The starting design is a 120-residue nanobody against Transcription factor AP-2-alpha-like from Cypriniformes, and it sits on the target mainly through CDR3. All structures and binding outcomes here come from a model's predictions, and none has been measured in an assay.

Target sequence: MTFPKLPVRGFLVESVLKVSDFHQAKRYLVTSEELQRRCSPPESYSANTVVAYLRKAKGQKRKIAERLAELDVMPSTRTKLTSQCSKLCEDECSDLADDIMYLAAKTIPQKRVAQALPEEGNVHAALARTEDCMKTLKAVENALEAHWETFNLATHGLGPAVIKGTISLIDSCLKEKMKALKTKNTDV

Starting nanobody: QVQLQESGGGLVQAGGSLRLSCAASGSISSDDIMGWYRQAPGKQRELVAAIDDDGSTHYANSVKGRFTISRDNAANTVYLQMNSLKPEDTAVYYCNVLTSEDDVFYLVYWGQGTQVTVSS

Predicted complex (target, then binder):
Amino acid sequence: MTFPKLPVRGFLVESVLKVSDFHQAKRYLVTSEELQRRCSPPESYSANTVVAYLRKAKGQKRKIAERLAELDVMPSTRTKLTSQCSKLCEDECSDLADDIMYLAAKTIPQKRVAQALPEEGNVHAALARTEDCMKTLKAVENALEAHWETFNLATHGLGPAVIKGTISLIDSCLKEKMKALKTKNTDV
Amino acid sequence: QVQLQESGGGLVQAGGSLRLSCAASGSISSDDIMGWYRQAPGKQRELVAAIDDDGSTHYANSVKGRFTISRDNAANTVYLQMNSLKPEDTAVYYCNVLTSEDDVFYLVYWGQGTQVTVSS
Repeated sequence: MTFPKLPVRGFLVESVLKVSDFHQAKRYLVTSEELQRRCSPPESYSANTVVAYLRKAKGQKRKIAERLAELDVMPSTRTKLTSQCSKLCEDECSDLADDIMYLAAKTIPQKRVAQALPEEGNVHAALARTEDCMKTLKAVENALEAHWETFNLATHGLGPAVIKGTISLIDSCLKEKMKALKTKNTDV
Repeated sequence: QVQLQESGGGLVQAGGSLRLSCAASGSISSDDIMGWYRQAPGKQRELVAAIDDDGSTHYANSVKGRFTISRDNAANTVYLQMNSLKPEDTAVYYCNVLTSEDDVFYLVYWGQGTQVTVSS
């Protein structure tokens, strides 16, 4: 059993992906570790970019710089890379990816997608091909994971999560195809 | 200084219910943010539910409608009522408290965790 280390410190940011209703916007803790990633390659955030990332006013820049120094987070002199992902913290990206997959599960009719796949005459050959496809898909996913470190950093986790979710959806459709093939294999 | 102790975990069958408690020792305010996270083996710790400083509640999509977070400020305790449990809910559950140090900076305290195991 491990005891907790010293309390984690960070900045609380209000979500920019607000769902307007009767609830306040969700808030996220941006830790020093996350800011280290932002201030390092490939993005190499400057102090001004960090202030914007934390959704704080320009008048708070000095206080933020003092806190960054306390955390040994060293902004770059000039930001090297930004994108629309720069508008989102890592936990917002994680929540957005989760919502995309949640909606995919609710709105994409996987059984109908599987039924639309080409039919093959020999059920045993079709089962084998579908199984091989699923194995190859997993192998491709593993190979991508081994090489997407910079992509992960630049997209704040969103890119890999969406790709993994997409592969999972394809896998589910192939599993539905397997079920359909096995049903046709039963007969008089 | 704040110390957190979770309790109420255990083994339960799918479809069952559990109520987790997290007692805080030390000074906490009704304005502190409290939450529950979970971590399954080989996965990252994920947010399950939180109560913000204004009493607003937030839930992960995977638990909406099944879990309810609440707090008892007099007892310095936050609760997680978990209904309709699924094997996928199996994890170590951690509570946390976020306290403000100033208008831009927060301190996060974590509990030790309590195991929840849902058998099929």

Numbering is sequential along each chain, with no antibody scheme. CDR3 runs alongside a target strand, with backbone hydrogen bonds from Tyr106 to target Gly10 and from Val108 to target Val8. Phe105 lies between that strand and a helix carrying target Arg67 and Leu71. The binder's acidic run of Glu101, Asp102 and Asp103 pairs with target Arg9, Arg67 and Lys63. In CDR2, Asp53 forms a salt bridge with target Arg27, while framework Asn61 hydrogen-bonds to target Asp99.

Each trial makes one replacement in the baseline, meaning the best design so far.

## Trial 1: His58 to Asn

Replacing His58 with Asn in CDR2 makes computed binding go up. The histidine only grazes target Gln24, Ala25 and Lys26, whereas asparagine settles against Lys26. A smaller polar side chain may fit this target loop more comfortably. Although binder Glu101 loses its salt bridge to target Arg67, Asn58 joins the baseline.

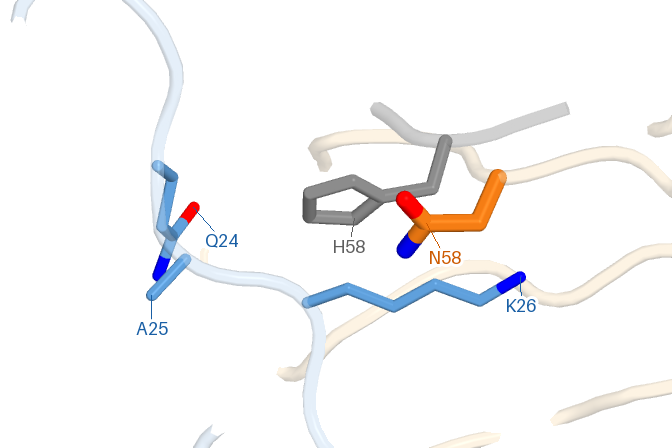
His58 to Asn beside target Gln24, Ala25 and Lys26, with the old side chain gray, the new one orange and target residues blue. In every panel, a dashed line is a polar contact in that particular model; the text follows the consensus of the predictions, so the two can differ.

## Trial 2: Tyr106 to Gln

With Gln in place of Tyr106 in CDR3, the design is less likely to bind, by the model. Glutamine keeps the backbone bond to target Gly10 and the packing on target Leu12, and adds a hydrogen bond to the Leu12 backbone. Binder Leu98 also reaches that leucine, and Glu101 regains target Arg67. These gains leave the decline unexplained, and Tyr106 stays.

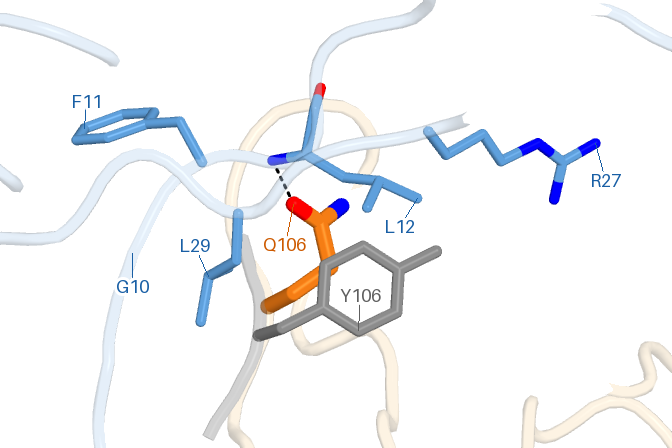
Tyr106 to Gln, with target Gly10, Phe11, Leu12, Arg27 and Leu29.

## Trial 3: Tyr106 to Ser

Changing Tyr106 to Ser leaves computed binding about level. Serine holds the backbone bond to target Gly10 but gives up target Leu12. Binder Leu98 now touches that leucine, and Val104 meets target Ile64. The aromatic ring therefore seems dispensable, perhaps because neighbours compensate. The baseline keeps tyrosine.

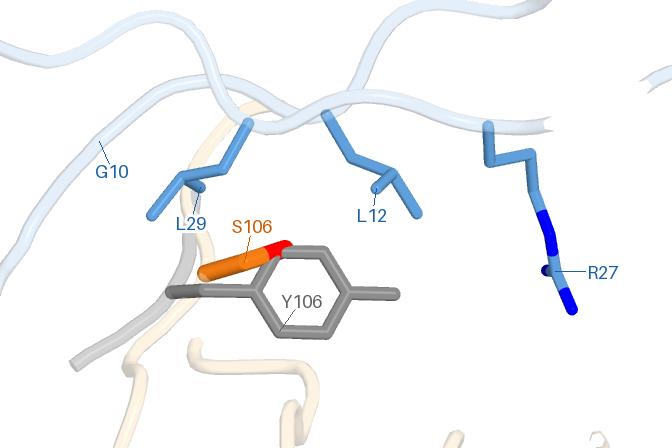
Tyr106 to Ser, with target Gly10, Leu12, Arg27 and Leu29.

## Trial 4: Val108 to Gln

Val108 to Gln, near the end of CDR3, scores far above the baseline in the prediction. Both residues bond to the backbone of target Val8 and rest on target Leu29. Glutamine also packs against Val8, which valine no longer does in this baseline, and binder Glu101 recovers target Arg67.

Glutamine's longer chain may cover these nonpolar residues while leaving its amide near water, though such modest contact changes hardly account for so large a gain. Gln108 is carried forward.

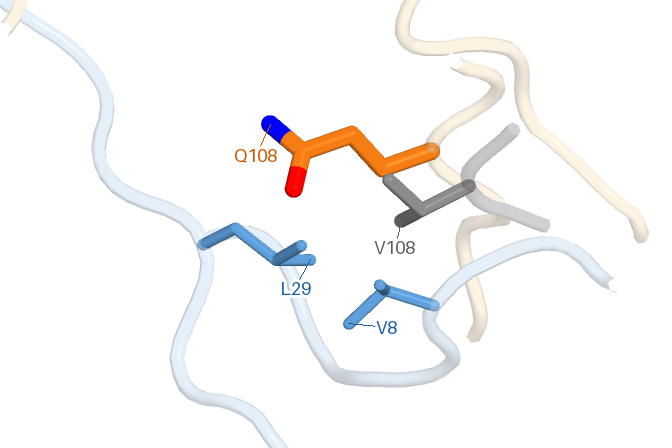
Val108 to Gln, with target Val8 and Leu29.

## Trial 5: Leu107 to Tyr

Computed binding goes down when Leu107 in CDR3 becomes Tyr. Either side chain lies against target Pro7 and Arg9, so the ring finds no new partner. Elsewhere, binder Ile33 leaves target Arg27, Asn61 leaves target Tyr102, and Glu101 loses target Arg67. The extra bulk may shift how the whole nanobody sits. Leucine remains.

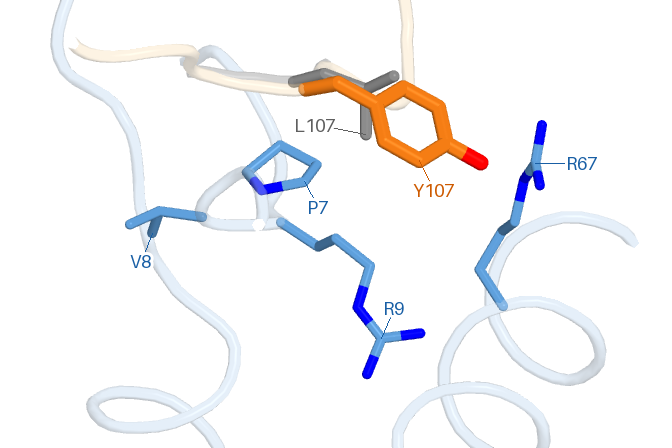
Leu107 to Tyr, with target Pro7, Val8, Arg9 and Arg67.

## Trial 6: Val104 to Asp

Putting Asp in place of Val104 in CDR3 makes the design less likely to bind, by the model. Valine nestles against target Phe11, Gln60 and Lys63. Aspartate trades these for a salt bridge with target Lys56 and a backbone bond to target Leu12. An exposed ion pair probably fails to repay the loss of nonpolar packing on Phe11, and Val104 is retained.

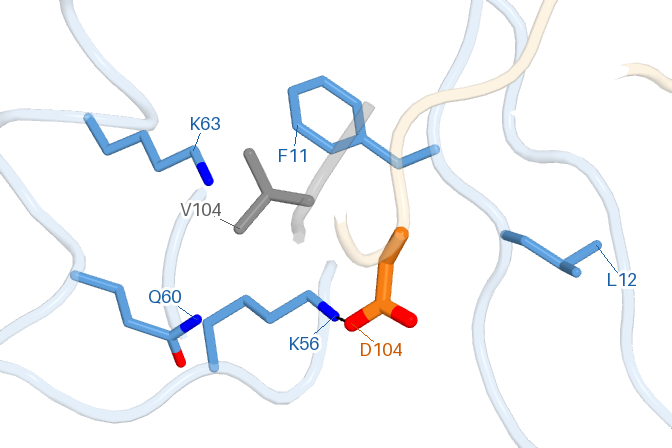
Val104 to Asp, with target Phe11, Leu12, Lys56, Gln60 and Lys63.

## Trial 7: Ser100 to Arg

The design with Ser100 changed to Arg in CDR3 scores above the baseline in the model. Neither residue makes a lasting contact with the target, so the effect is presumably indirect.

Target Arg67 swaps its salt bridge with binder Glu101 for one with Asp103, and gains packing from Val104. Framework Trp110 reaches target Pro4, while Phe105 moves off target Gly10. Arginine may favour a different arrangement of the acidic loop beside it. Arg100 becomes part of the baseline.

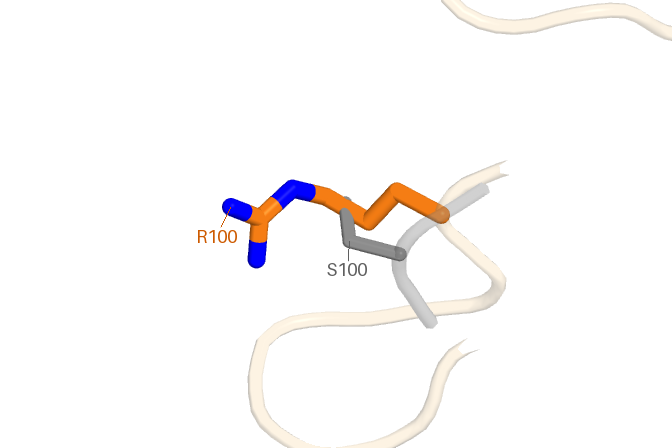
Ser100 to Arg, with no target residue near enough to be drawn.

## Trial 8: Thr99 to Val

Exchanging Thr99 for Val in CDR3 sends computed binding down. Neither side chain engages the target consistently. CDR3 picks up contacts with target Arg67, Lys56 and Gly10, but binder Ile33 loses target Arg27, and framework Arg45 and Tyr94 both lose target Phe3. As the two residues are similar in shape, threonine's hydroxyl may help position the loop. Thr99 stays.

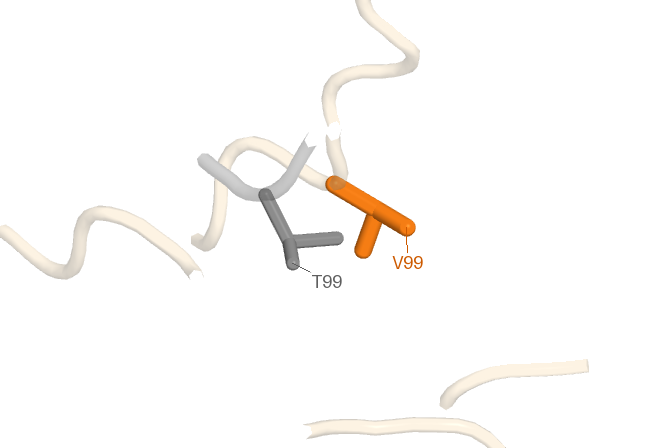
Thr99 to Val, with no target residue within drawing range.

## Trial 9: Asp103 to Ser

Asp103 to Ser in CDR3 scores below the baseline in the prediction. Aspartate forms salt bridges with target Lys63 and Arg67, one helical turn apart, while serine merely brushes target Gln60. Binder Glu101 returns to Arg67, Val104 shifts toward target Gln60 and Ile64, and Leu107 loses target Pro7. Losing a carboxylate that serves both positive charges is the likely cost, so Asp103 is kept.

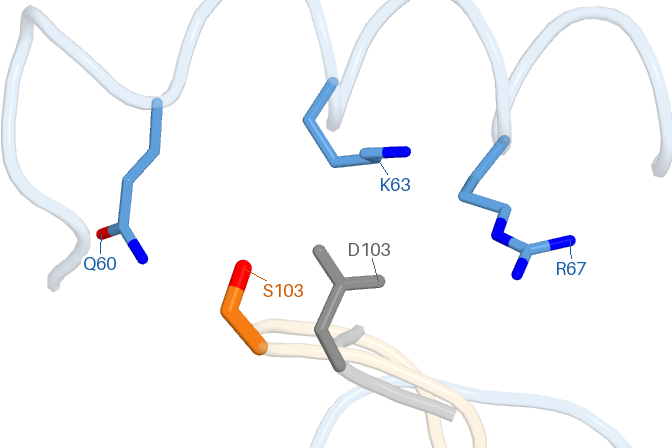
Asp103 to Ser, with target Gln60, Lys63 and Arg67.

## Trial 10: Asp102 to Glu

When Asp102 in CDR3 is replaced by Glu, computed binding goes down sharply. Glutamate preserves the salt bridge with target Arg67 and adds packing against it. However, binder Asp103 loses that arginine, Val104 leaves target Lys63 and touches Lys56, and Ile33 comes off target Arg27. With the charge unchanged, the extra methylene seems to upset the loop's fit against the helix. The baseline keeps Asp102.

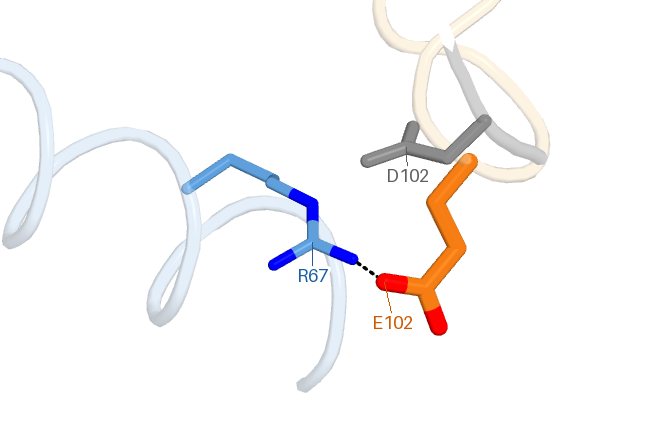
Asp102 to Glu, with target Arg67.

## Trial 11: Asp53 to Phe

By the model, replacing Asp53 with Phe in CDR2 leaves the nanobody less likely to bind. The salt bridge with target Arg27 disappears, and the ring finds no stable contact in return. Binder Asp103 also loses target Arg67. Aromatic rings can stack on arginine, but this position appears better suited to an ion pair. Aspartate stays.

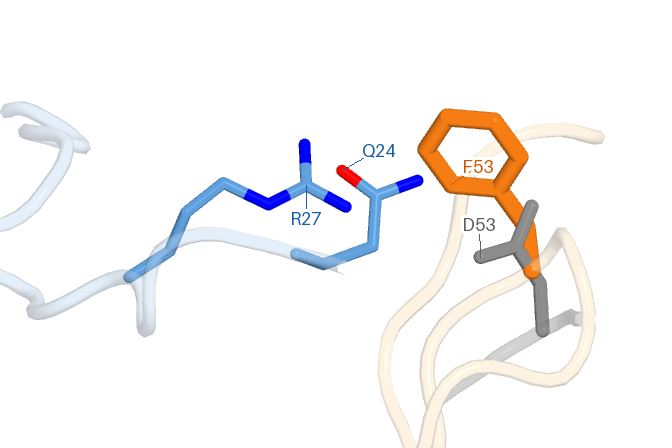
Asp53 to Phe, with target Gln24 and Arg27.

## Trial 12: Asp52 to Tyr

Next door in CDR2, Asp52 to Tyr scores below the baseline in the model. In this baseline, Asp52 also forms a salt bridge with target Arg27. Tyrosine instead leans on the arginine and hydrogen-bonds to its backbone, which apparently cannot replace the charge.

Further away, binder Glu46 comes close to the like-charged target Asp98. Asp103 and Val104 both lose target Arg67, although Asp102 gains target Lys63 and Phe105 regains target Gly10. The replacement is dropped.

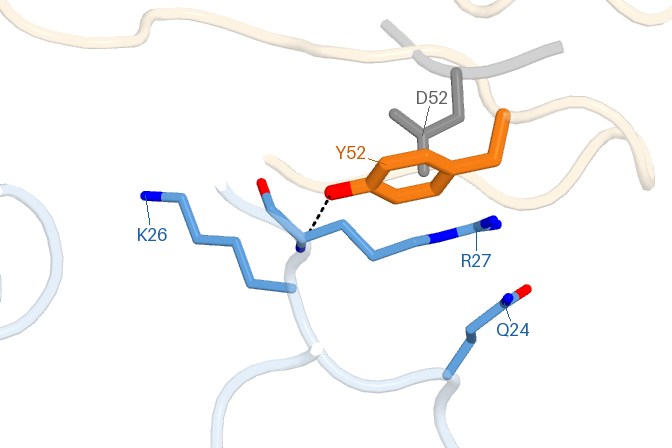
Asp52 to Tyr, with target Gln24, Lys26 and Arg27.

## Trial 13: Asp52 to Gly

Computed binding goes down with Gly in place of Asp52. Glycine hardly reaches target Arg27, and binder Asp53 loses its own salt bridge there, as does Asp103 with target Arg67. Since both a large and a tiny neutral residue fall short, the carboxylate at position 52 probably matters. Asp52 remains.

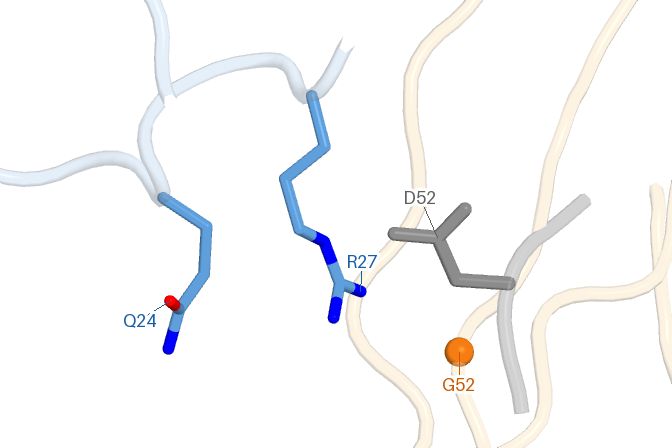
Asp52 to Gly, with target Gln24 and Arg27.

## Trial 14: Asp53 to Glu

Swapping Asp53 for Glu makes the design less likely to bind, by the model. The salt bridge with target Arg27 survives, but binder Ile33 leaves that arginine and Arg45 leaves target Phe3. Target Arg67 also switches from binder Asp103 to Glu101. Taken with the phenylalanine trial, this suggests that position 53 needs short reach as well as negative charge. Asp53 is retained.

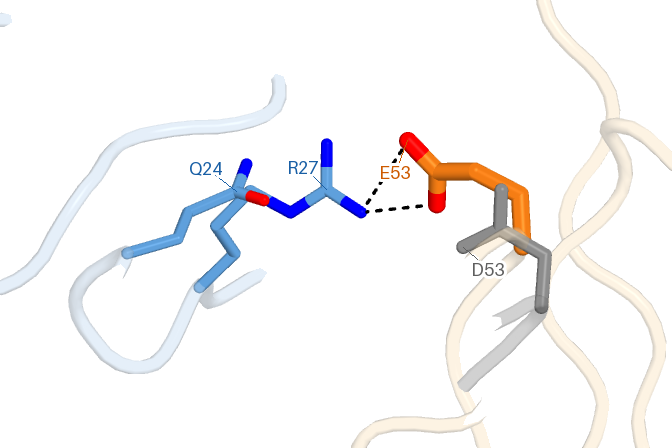
Asp53 to Glu, with target Gln24 and Arg27.

## Trial 15: Asp54 to Tyr

With Asp54 in CDR2 changed to Tyr, the prediction scores below the baseline. Both residues only skim target Gln24, and nothing else changes, so the contacts offer no explanation. One possibility is that aspartate supports the CDR2 turn or adds useful negative charge near target Arg27. Asp54 stays.

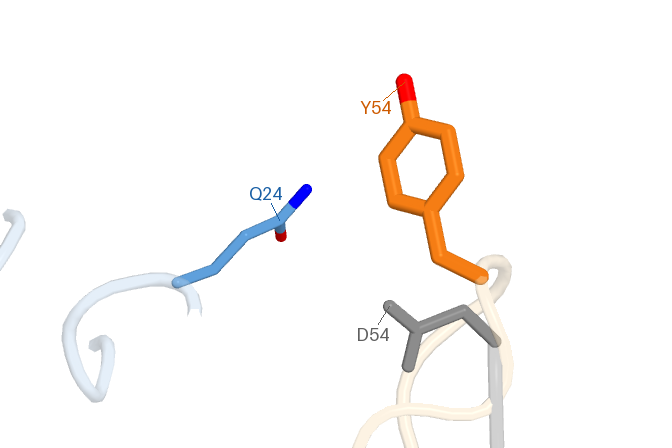
Asp54 to Tyr, with target Gln24.

## Trial 16: Asp102 to Met

Asp102 to Met in CDR3 leaves the design much less likely to bind, by the model. Methionine lies against target Arg67 but cannot form the salt bridge. As with glutamate here, binder Val104 loses target Lys63 and Ile33 loses target Arg27. Both longer residues fare far worse, charged or not, which points to aspartate's compact geometry as the important feature. It is kept.

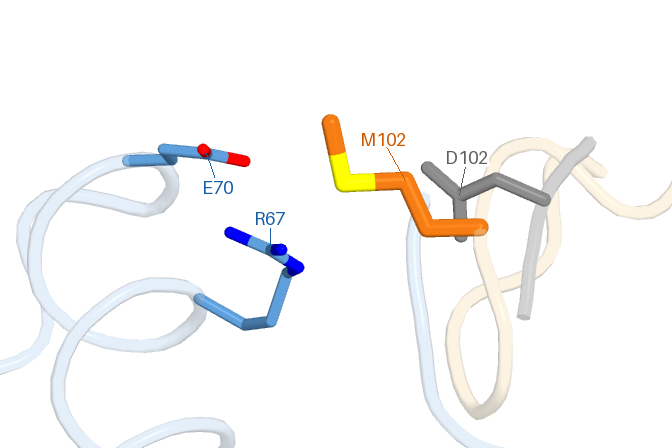
Asp102 to Met, with target Arg67 and Glu70.

## Trial 17: Ser56 to Arg

Replacing Ser56 with Arg in CDR2 brings computed binding down. Serine has only a glancing contact with target Gln24. Arginine packs against it, but also places a positive charge near target Arg27. Binder Asp53 loses its salt bridge there and Asp103 loses target Arg67, while Ile33 gains target Leu12. Repulsion plausibly outweighs the added packing, and Ser56 remains.

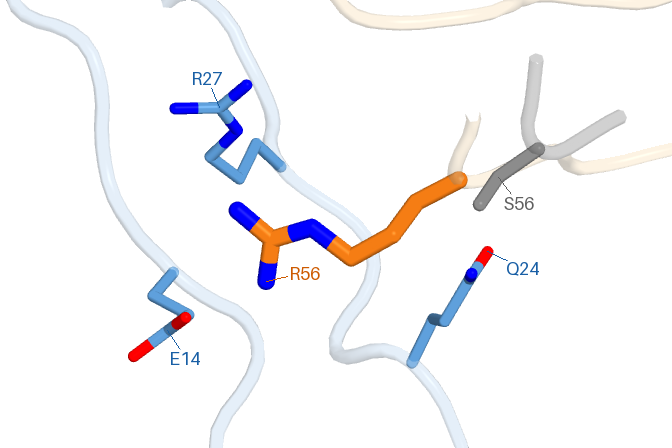
Ser56 to Arg, with target Glu14, Gln24 and Arg27.

## Trial 18: Tyr106 to Ile

With Ile replacing Tyr106 in CDR3, the design scores far below the baseline in the model. Isoleucine keeps the backbone bond to target Gly10 and the contact with target Leu12, and adds target Leu29. Binder Ile33 also reaches Leu12, while Asp103 loses target Arg67.

These changes do not explain so large a fall. On an earlier baseline serine was tolerated and glutamine was not, so neither size nor hydrophobicity gives a simple rule here. Tyr106 stays.

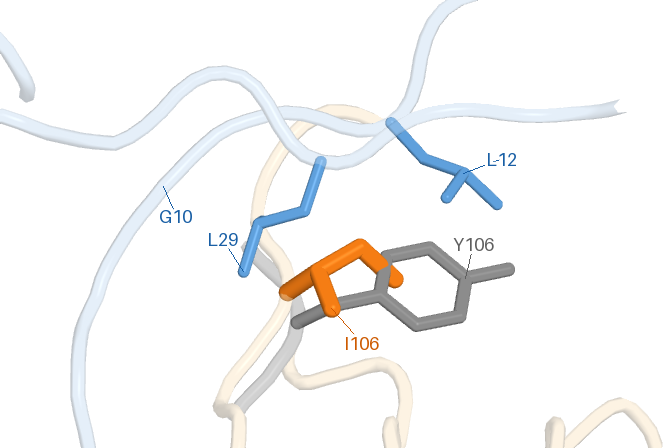
Tyr106 to Ile, with target Gly10, Leu12 and Leu29.

## The resulting design

The best design carries His58 to Asn, Val108 to Gln and Ser100 to Arg. Its computed binding is far above that of the start, and the model is confident about its interface.

Final nanobody: QVQLQESGGGLVQAGGSLRLSCAASGSISSDDIMGWYRQAPGKQRELVAAIDDDGSTNYANSVKGRFTISRDNAANTVYLQMNSLKPEDTAVYYCNVLTREDDVFYLQYWGQGTQVTVSS

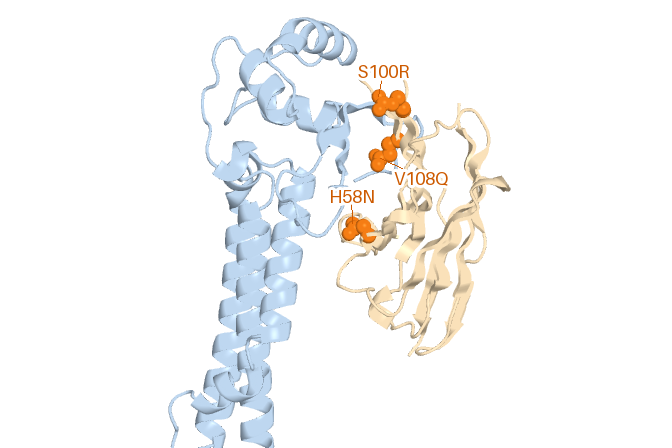
The whole final complex, with the target pale blue, the binder pale orange and side chains that differ from the start shown as orange spheres.

## What this target wants

The predictions favour a CDR3 that pairs its backbone with target Val8 and Gly10. Along it, Val104 and Phe105 cover target Phe11 and the neighbouring helix, Leu107 lies on target Pro7 and Arg9, and Gln108 rests on target Leu29. Tyr106 covers target Leu12, though serine appears workable there. Framework Arg45, Tyr94 and Trp110 extend the interface onto target Phe3.

They also favour short acidic side chains at two basic patches: binder Asp102 and Asp103 against the helix bearing target Lys63 and Arg67, and binder Asp52 and Asp53 against target Arg27. Glu101 pairs with target Arg9, and the small, polar Asn58 suits target Lys26. Away from direct contact, the model prefers Thr99 and Arg100, perhaps for the loop shape they support.

The predictions argue against neutralising those aspartates or Asp54, lengthening Asp53 or especially Asp102, and placing positive charge near target Arg27. They also disfavour aspartate at binder position 104, tyrosine at 107, and glutamine or isoleucine at 106. Several of these replacements add contacts and still lower computed binding, so judge each new contact together with what shifts across the rest of the interface.